Designing an antibody Fv against a cyanobacterial SH3 domain

This site on an SH3 domain-containing protein from Cyanophyceae poses a mixed chemical problem. Exposed hydrophobic side chains lie among acidic residues and glycine-rich loops, so a binder has to cover greasy surface without leaving buried polar groups unpaired.

Target sequence: MPLAPKAANADLSDKQAAEERCVSFLPGTGSTGGFLTGRDLGSRINVRAGAGTHHLVRHQGRIGDEIDQLLDWGVAPDGSCWFKVRLTRSGIVGWVRSDFVELIPGPLDNL

Starting Fv: VH: QVQLVQSGAEVKKPGASVKVSCKASGYTFALPLMHWVRQAPGQGLEWMGYIFALVGYTKYNEKFRGKATMTSDTSASTAYMELSSLRSDDTAVYYCARREKNPFSFVYWGQGTTVTVSS VL: DIVMTQSPSTLSASVGDRVTITCKASQDIKKKLAWYQQKPGKAPKLLISDAKKLQSGVPSRFSGSGSGTEFTLTISSLQPDDFATYFCQQKFNIPRTFGQGTKLEIK

Backbone model:
Amino acid sequence: MPLAPKAANADLSDKQAAEERCVSFLPGTGSTGGFLTGRDLGSRINVRAGAGTHHLVRHQGRIGDEIDQLLDWGVAPDGSCWFKVRLTRSGIVGWVRSDFVELIPGPLDNL
Amino acid sequence: QVQLVQSGAEVKKPGASVKVSCKASGYTFALPLMHWVRQAPGQGLEWMGYIFALVGYTKYNEKFRGKATMTSDTSASTAYMELSSLRSDDTAVYYCARREKNPFSFVYWGQGTTVTVSS
Amino acid sequence: DIVMTQSPSTLSASVGDRVTITCKASQDIKKKLAWYQQKPGKAPKLLISDAKKLQSGVPSRFSGSGSGTEFTLTISSLQPDDFATYFCQQKFNIPRTFGQGTKLEIK
């Protein structure tokens, strides 16, 4: 029995499920902006060089910081969903875990 | 677990206003979008809009622009929806709802607030 | 606005039956469709997200299929607890829109 097919099928199924969950957080259309979010208003949000906590932190954002663009998405080795974003004010690009990103479908309004 | 508890039923006369509250409780209060949905008696569901409480960003279904005003008080973990210039066709059950990304794709609904507009 | 059209509007069925409810979108919404169950006096309950993803705690007799413009909700063996009204909802764009509902009644 090939070593890879049985274990790879289980691993691929788990990875595929994580990717499908991650995609489910994406809006269906249009430009995608948003905001950094979190549990507590004083929280700092790590913006990292790649998808996962093993990547270096490039920047610490604040809850409420505006995202002008979602650039990419990915699943980290632990199955968590991450978004590559550009922050409006700083122009910084980096990866943030999806539960710290609130994506707003369509163009952001100023009011 | 996250619970959304809405204010009690309201009976109003035409021309009045009403403010419905939706208090979030639970160990994982995050600042996600709060959606408002209405259901007139015997009718389907209508999406009214959402608010992102942290920055006060709102998006309204055009049908409800000028009728509904969504606000929030993050220190109280409470979202509000005010309906102005009430008419009899505003009689409905009004729900708040929100989506949690963790644990993945949960959607929580308030119990609903019945607003009755009658002379 | 994306119009969501359900059929049938009312469905009479018996315990044990296999039932199918259809939802048609006025444009391609990819897989951005949810199914809800609602019982009288209660808030809607999410059954299926993204066309076919069964929510935690929802019985496996419920399933969803479709993409693009046509979607189905299937109950493989109807149980007494399943008599309710069912709604589809598109999550593709703003405004979010619902189907008019399908009332599933006991025969």

H: marks the binder's heavy chain, L: marks its light chain, and unprefixed residues belong to the target. Numbering is sequential along each chain. All structures and binding changes here are computed from modelled interfaces, not measured.

1. H:V55→N, in CDR-H2, gives a poorer predicted binder than the starting design. The valine rests against F35 and G64, whereas the asparagine variant has no reliable placement. Lost hydrophobic contact may be the cost in this background.

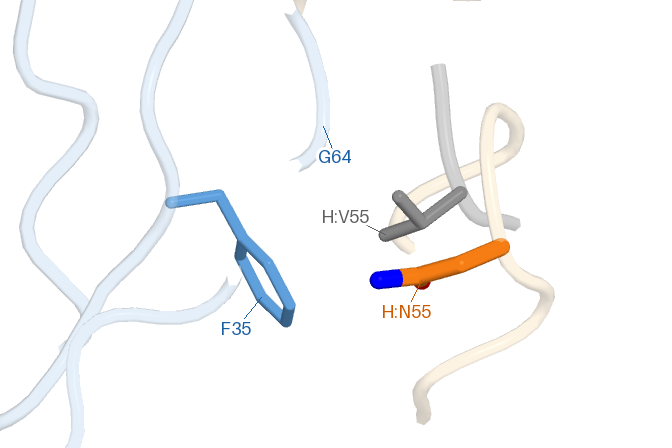
H:V55→N near F35 and G64, with the old side chain gray, the new one orange and target residues blue. Here and below, any dashes link polar atoms that lie close in one sampled model; the description keeps to bonds found in a majority of the models.

2. With H:Y57→K, also in CDR-H2, the candidate is less likely to bind, by the model. The tyrosine lies against F35, I104, L108 and D109 and hydrogen-bonds to the D109 backbone. The lysine's position is uncertain; in this setting it may not replace the ring's broad coverage.

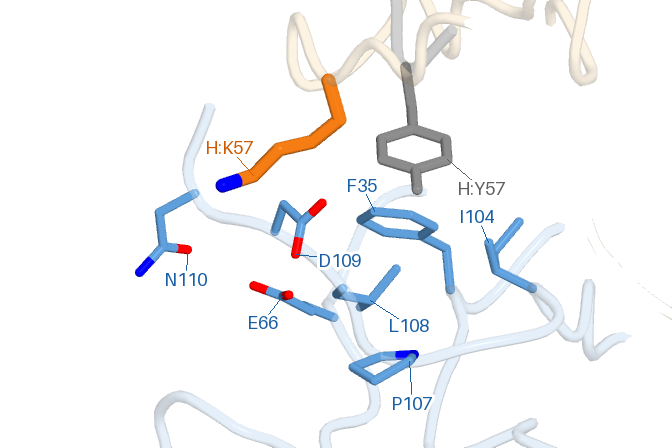
H:Y57→K with F35, E66, I104, L108 and D109.

3. H:L54→A shortens a CDR-H2 side chain and yields a better predicted binder, which becomes the running best. Leucine contacts I63 and G64, while alanine only grazes I63. The gains appear in CDR-H1: H:T28 hydrogen-bonds to the R39 backbone, H:A30 meets L41 and H:L31 meets R39. Removing bulk plausibly lets the neighbouring loop settle closer.

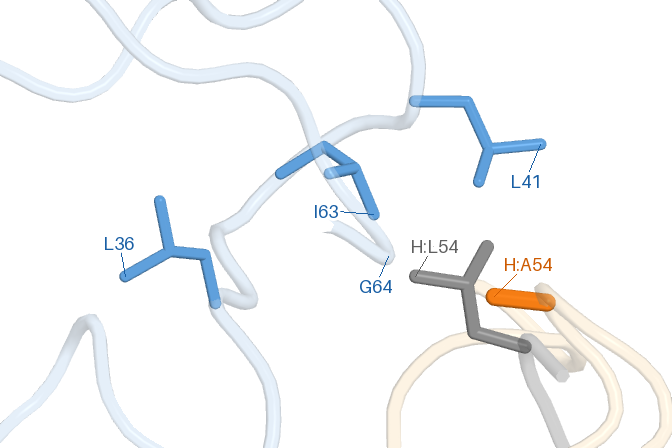
H:L54→A with L41, I63 and G64.

4. Combining H:K101→H and H:N102→L in CDR-H3 with L:K32→D in CDR-L1 makes binding less likely, by the model. In the running best, H:K101 touches D99, H:N102 touches F25, and L:K32 hydrogen-bonds to the S24 and L26 backbone. No dependable pose emerges. Aspartate cannot donate those bonds, though the blame may be shared.

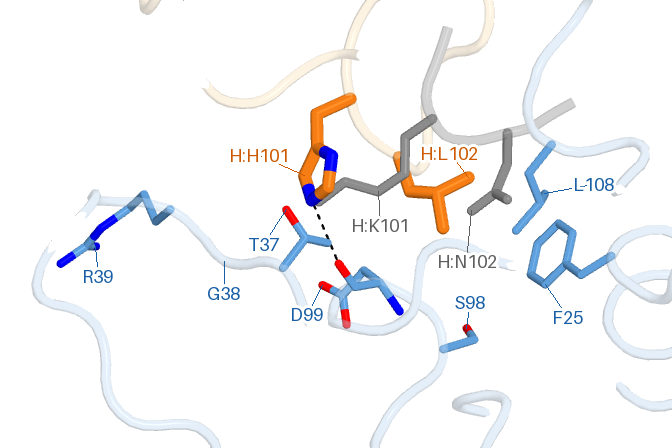
H:K101→H and H:N102→L near F25 and D99.

5. H:L31→W, H:F52→T and L:K32→N produce a far poorer predicted binder. Beforehand, H:L31 fits against R39, D40, L41 and I63, and H:F52 of CDR-H2 covers F35. The new arrangement is unresolved, leaving crowding by tryptophan, loss of the phenyl ring and asparagine's shorter reach as possible causes.

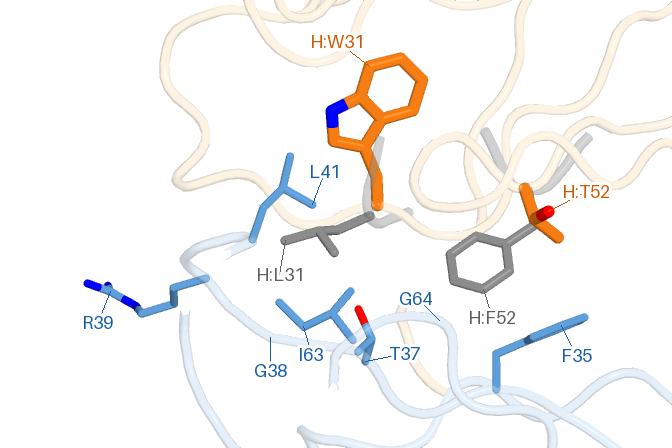
H:L31→W and H:F52→T with F35, R39, L41 and I63.

6. H:T28→I, in CDR-H1, leaves predicted binding about the same and is not kept. A hydrogen bond to the R39 backbone gives way to nonpolar contact with L41, which H:A30 stops touching. The gain and losses seem to cancel.

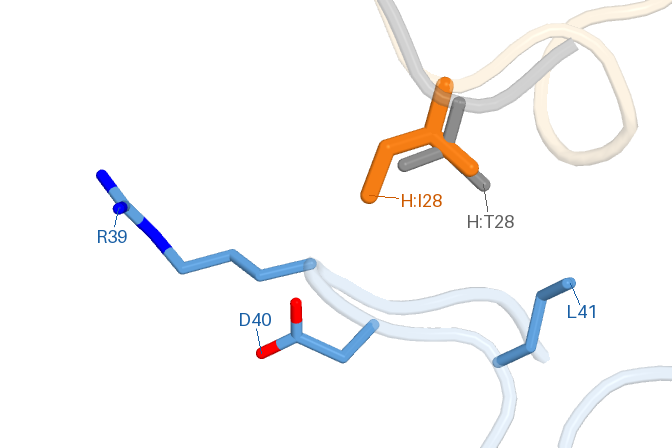
H:T28→I beside R39, D40 and L41.

7. A candidate carrying H:L31→E, H:L33→W and H:F104→H is far less likely to bind, by the model. The original residues meet the R39–L41 loop, E102 and F25, respectively, and their replacements cannot be placed with confidence. An acid near D40 could be unfavorable, as could added bulk or a more polar ring.

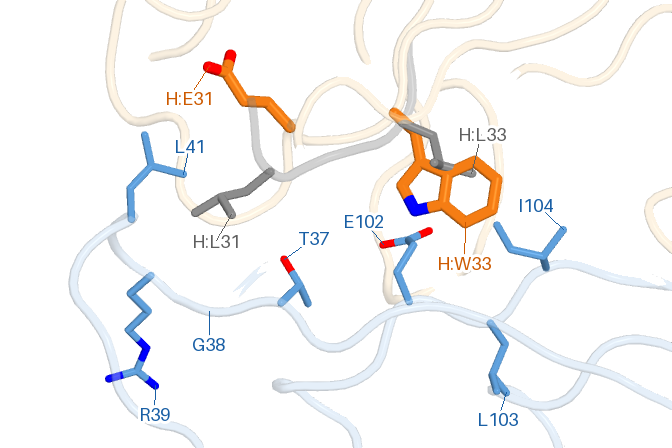
H:L31→E and H:L33→W laid onto the earlier pose, near R39, L41, E102 and I104.

8. H:L31→I, H:L33→N and H:Y57→V together make a poorer predicted binder. Isoleucine keeps L41 and I63, asparagine scarcely reaches E102, and valine retains only F35. The pose shifts, adding a backbone hydrogen bond between H:A30 and R39 but breaking the H:K59 salt bridge to D109. The new contacts apparently fail to offset the losses.

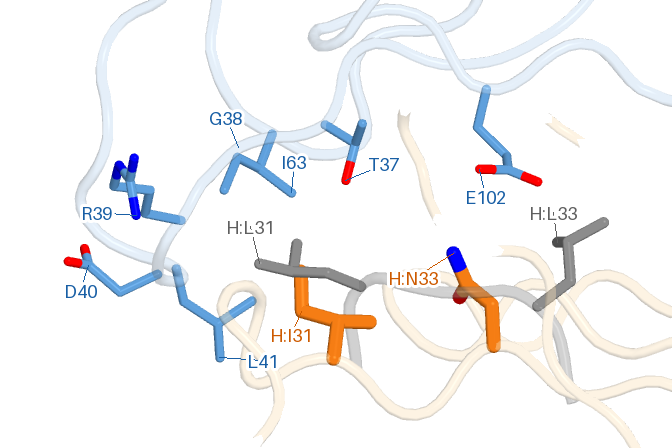
H:L31→I and H:L33→N with R39, L41, I63 and E102.

9. H:V55→N, joined by L:F92→Y and L:I94→L in CDR-L3, makes the Fv more likely to bind, by the model, and all three mutations enter the running best. H:N55 preserves contact with F35 and G64 and adds a hydrogen bond to the G64 backbone. L:Y92 stays against G28 and T29 without the earlier backbone bonds, and L:L94 remains peripheral. Elsewhere, H:F104 gains P27 and L103, while H:L31 loses D40 and L41. The same asparagine fares worse in candidate 1, so its value seems to depend on context.

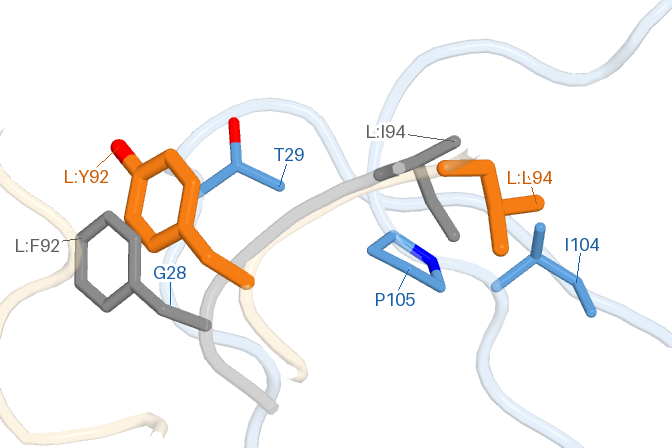
L:F92→Y and L:I94→L with G28, T29, I104 and P105.

10. H:A30→K, in CDR-H1, results in a far poorer predicted binder. Both side chains merely brush G38 and R39, so local contacts explain little. H:N102 gains a hydrogen bond to D99, but H:N55 loses its packing with G64, and H:F104 loses P27 and L103. A long cation near R39 may disturb the wider fit.

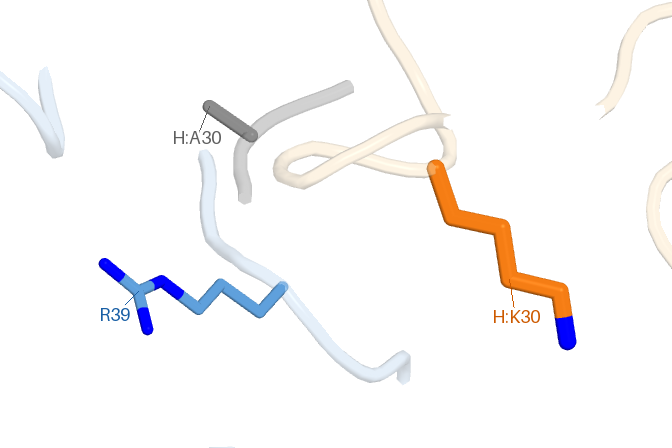
H:A30→K near R39, with the old binder laid onto the new pose.

11. By the model, H:L33→N, H:K59→D and H:K101→V leave the Fv far less likely to bind. H:L33 ordinarily contacts E102 and I104, H:K59 pairs with D109, and H:K101 has no steady partner. No convincing complex is found; lost packing and repulsion from D109 are reasonable suspects.

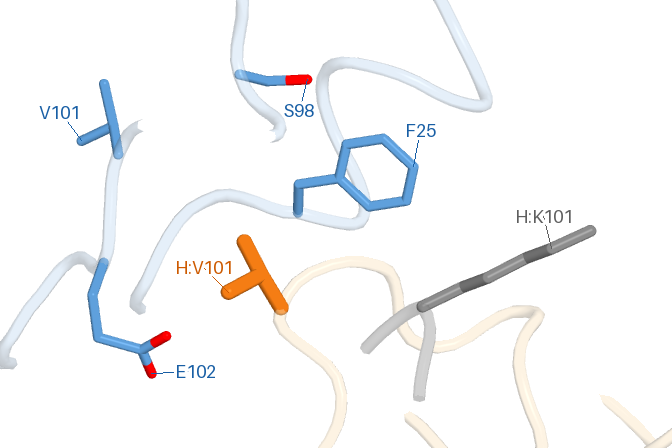
H:K101→V laid onto the earlier pose, near F25, S98, V101 and E102.

12. H:F29→D, H:L33→R and L:L94→M give a far poorer predicted binder. H:F29 and L:L94 only skim the target, whereas H:L33 sits against E102 and I104. Arginine might suit the acid yet fit badly beside I104, but without a trustworthy pose this is conjecture.

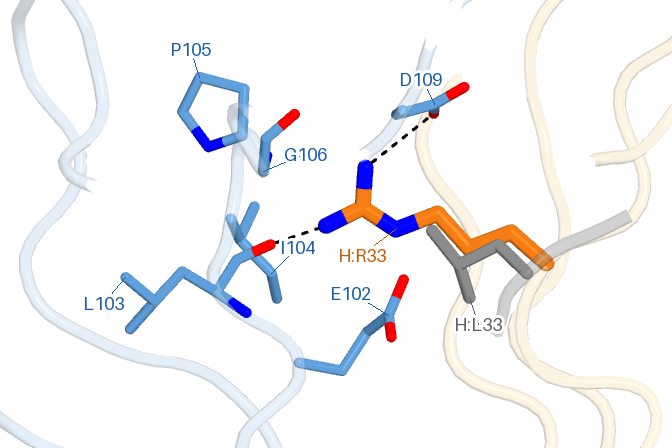
H:L33→R with E102, I104 and D109.

13. With H:N55→Y, H:Y57→T and L:K32→E, binding is far less likely, by the model. Both heavy-chain positions cover F35 in the running best, and L:K32 bonds to the L26 backbone. The variant's geometry is uncertain, but reshaping that cover and removing a hydrogen-bond donor could each hurt.

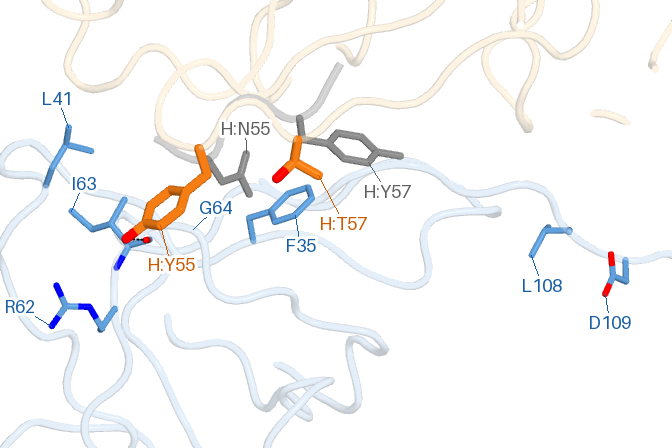
H:N55→Y and H:Y57→T around F35, I63 and G64.

14. H:A30→G, H:F52→Y and L:Y92→W add up to a far poorer predicted binder. The outgoing rings lie against F35 and the G28–T29 loop, respectively, and the mutant has no well-defined pose. Those sites may lack room for larger rings, or glycine may loosen CDR-H1.

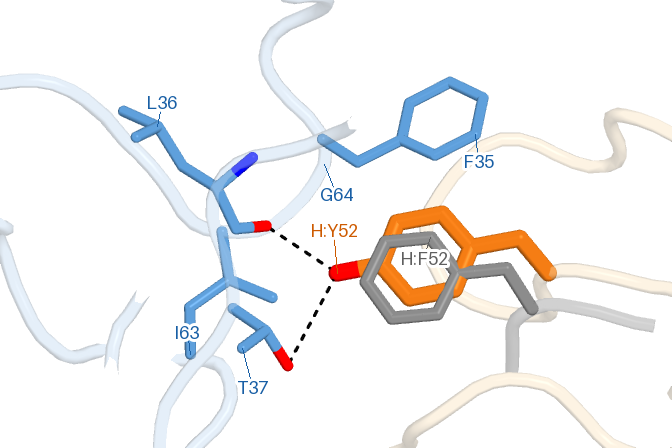
H:F52→Y with F35, T37 and I63.

15. L:K32→V alone makes the candidate far less likely to bind, by the model. Lysine runs along P27 and G28 and hydrogen-bonds to the L26 backbone; with valine, no reliable placement is found. This isolated mutation suggests that the target loop needs a long side chain ending in a donor.

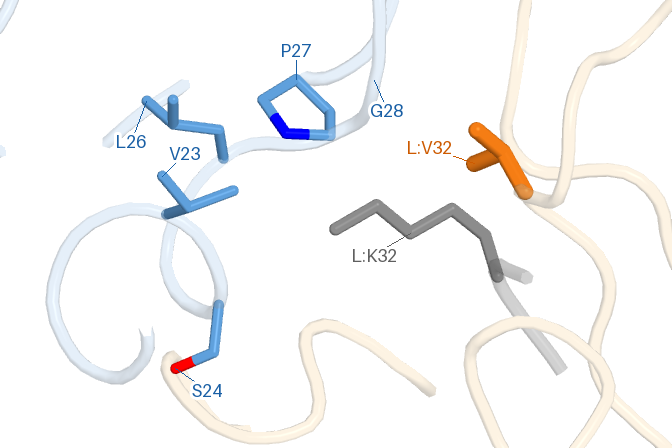
L:K32→V beside S24, L26, P27 and G28.

16. H:Y57→K, H:N102→H and L:N93→T yield a far better predicted binder, and all are carried forward. H:K57 keeps contact with F35 and forms a salt bridge to E66. H:H102 rests on F25, while L:T93 meets L108 and hydrogen-bonds to the G106 backbone; both replace asparagines that hardly reach the target. H:L33 gains F35, although H:K59 loses its bridge to D109. Unlike in candidate 2, the outgoing tyrosine touches only F35, so there may be less to lose. No single mutation can be credited.

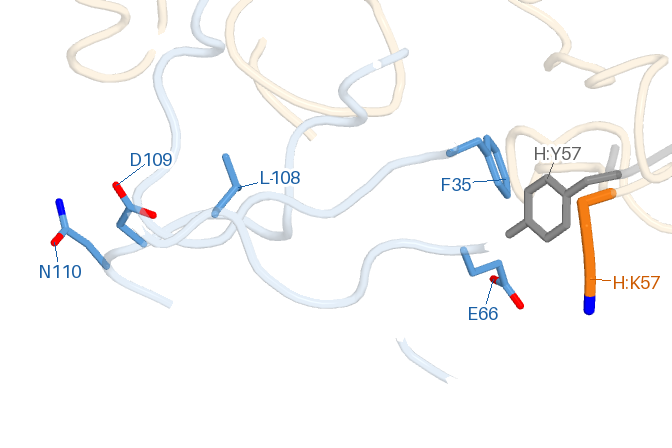
H:Y57→K with F35, E66, L108 and D109.

17. H:L33→T, in CDR-H1, makes a poorer predicted binder. Leucine spans F35, E102 and I104, while threonine contacts only E102, adding a hydrogen bond to it. Nearby contacts rearrange, and H:L31 loses its backbone bond with G38. The polar gain apparently does not repay the lost hydrophobic coverage.

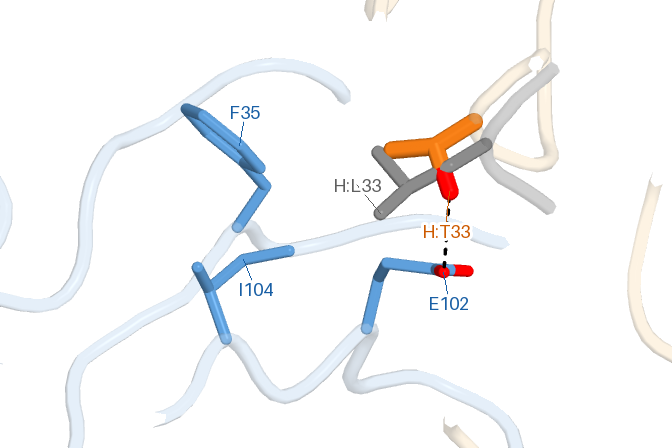
H:L33→T with F35, E102 and I104.

The overall best is candidate 16, a far better predicted binder than the start, with a confidently modelled interface. It carries H:L54→A, H:V55→N, H:Y57→K, H:N102→H, L:F92→Y, L:N93→T and L:I94→L.

Final Fv: VH: QVQLVQSGAEVKKPGASVKVSCKASGYTFALPLMHWVRQAPGQGLEWMGYIFAANGKTKYNEKFRGKATMTSDTSASTAYMELSSLRSDDTAVYYCARREKHPFSFVYWGQGTTVTVSS VL: DIVMTQSPSTLSASVGDRVTITCKASQDIKKKLAWYQQKPGKAPKLLISDAKKLQSGVPSRFSGSGSGTEFTLTISSLQPDDFATYFCQQKYTLPRTFGQGTKLEIK

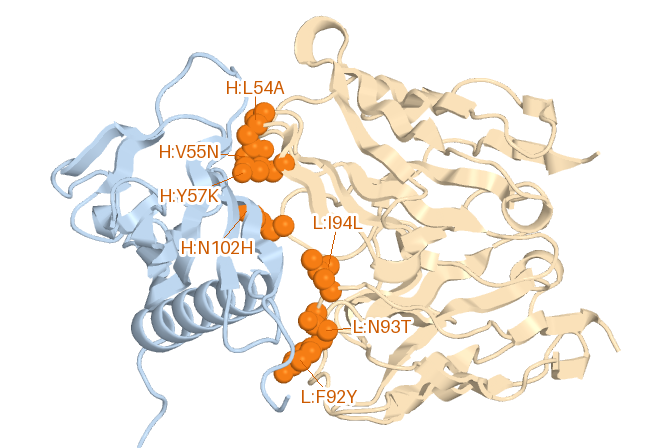
The whole final complex, with the target pale blue, the binder pale orange and side chains that differ from the start as orange spheres.

The predictions favor nonpolar cover over the target's strands, with H:L33, H:Y50 and H:F52 around F35 and I104, and a small residue, H:A54, beside I63. Rings also serve along the F25–T29 stretch: H:H102 on F25, H:F104 on L26 and P27, and L:Y92 on G28 and T29.

Polar groups are favored where they find a partner. The clearest case is L:K32, a long donor reaching the S24 and L26 backbone. H:N55 at G64, H:K57 at E66 and L:T93 at G106 follow the same pattern, but are supported only in combination with other mutations.

The predictions argue against replacing L:K32, making H:L33 polar or putting lysine in place of the small H:A30. Less directly, they also disfavor altering H:L31 or H:F52 and placing acids next to the target's own.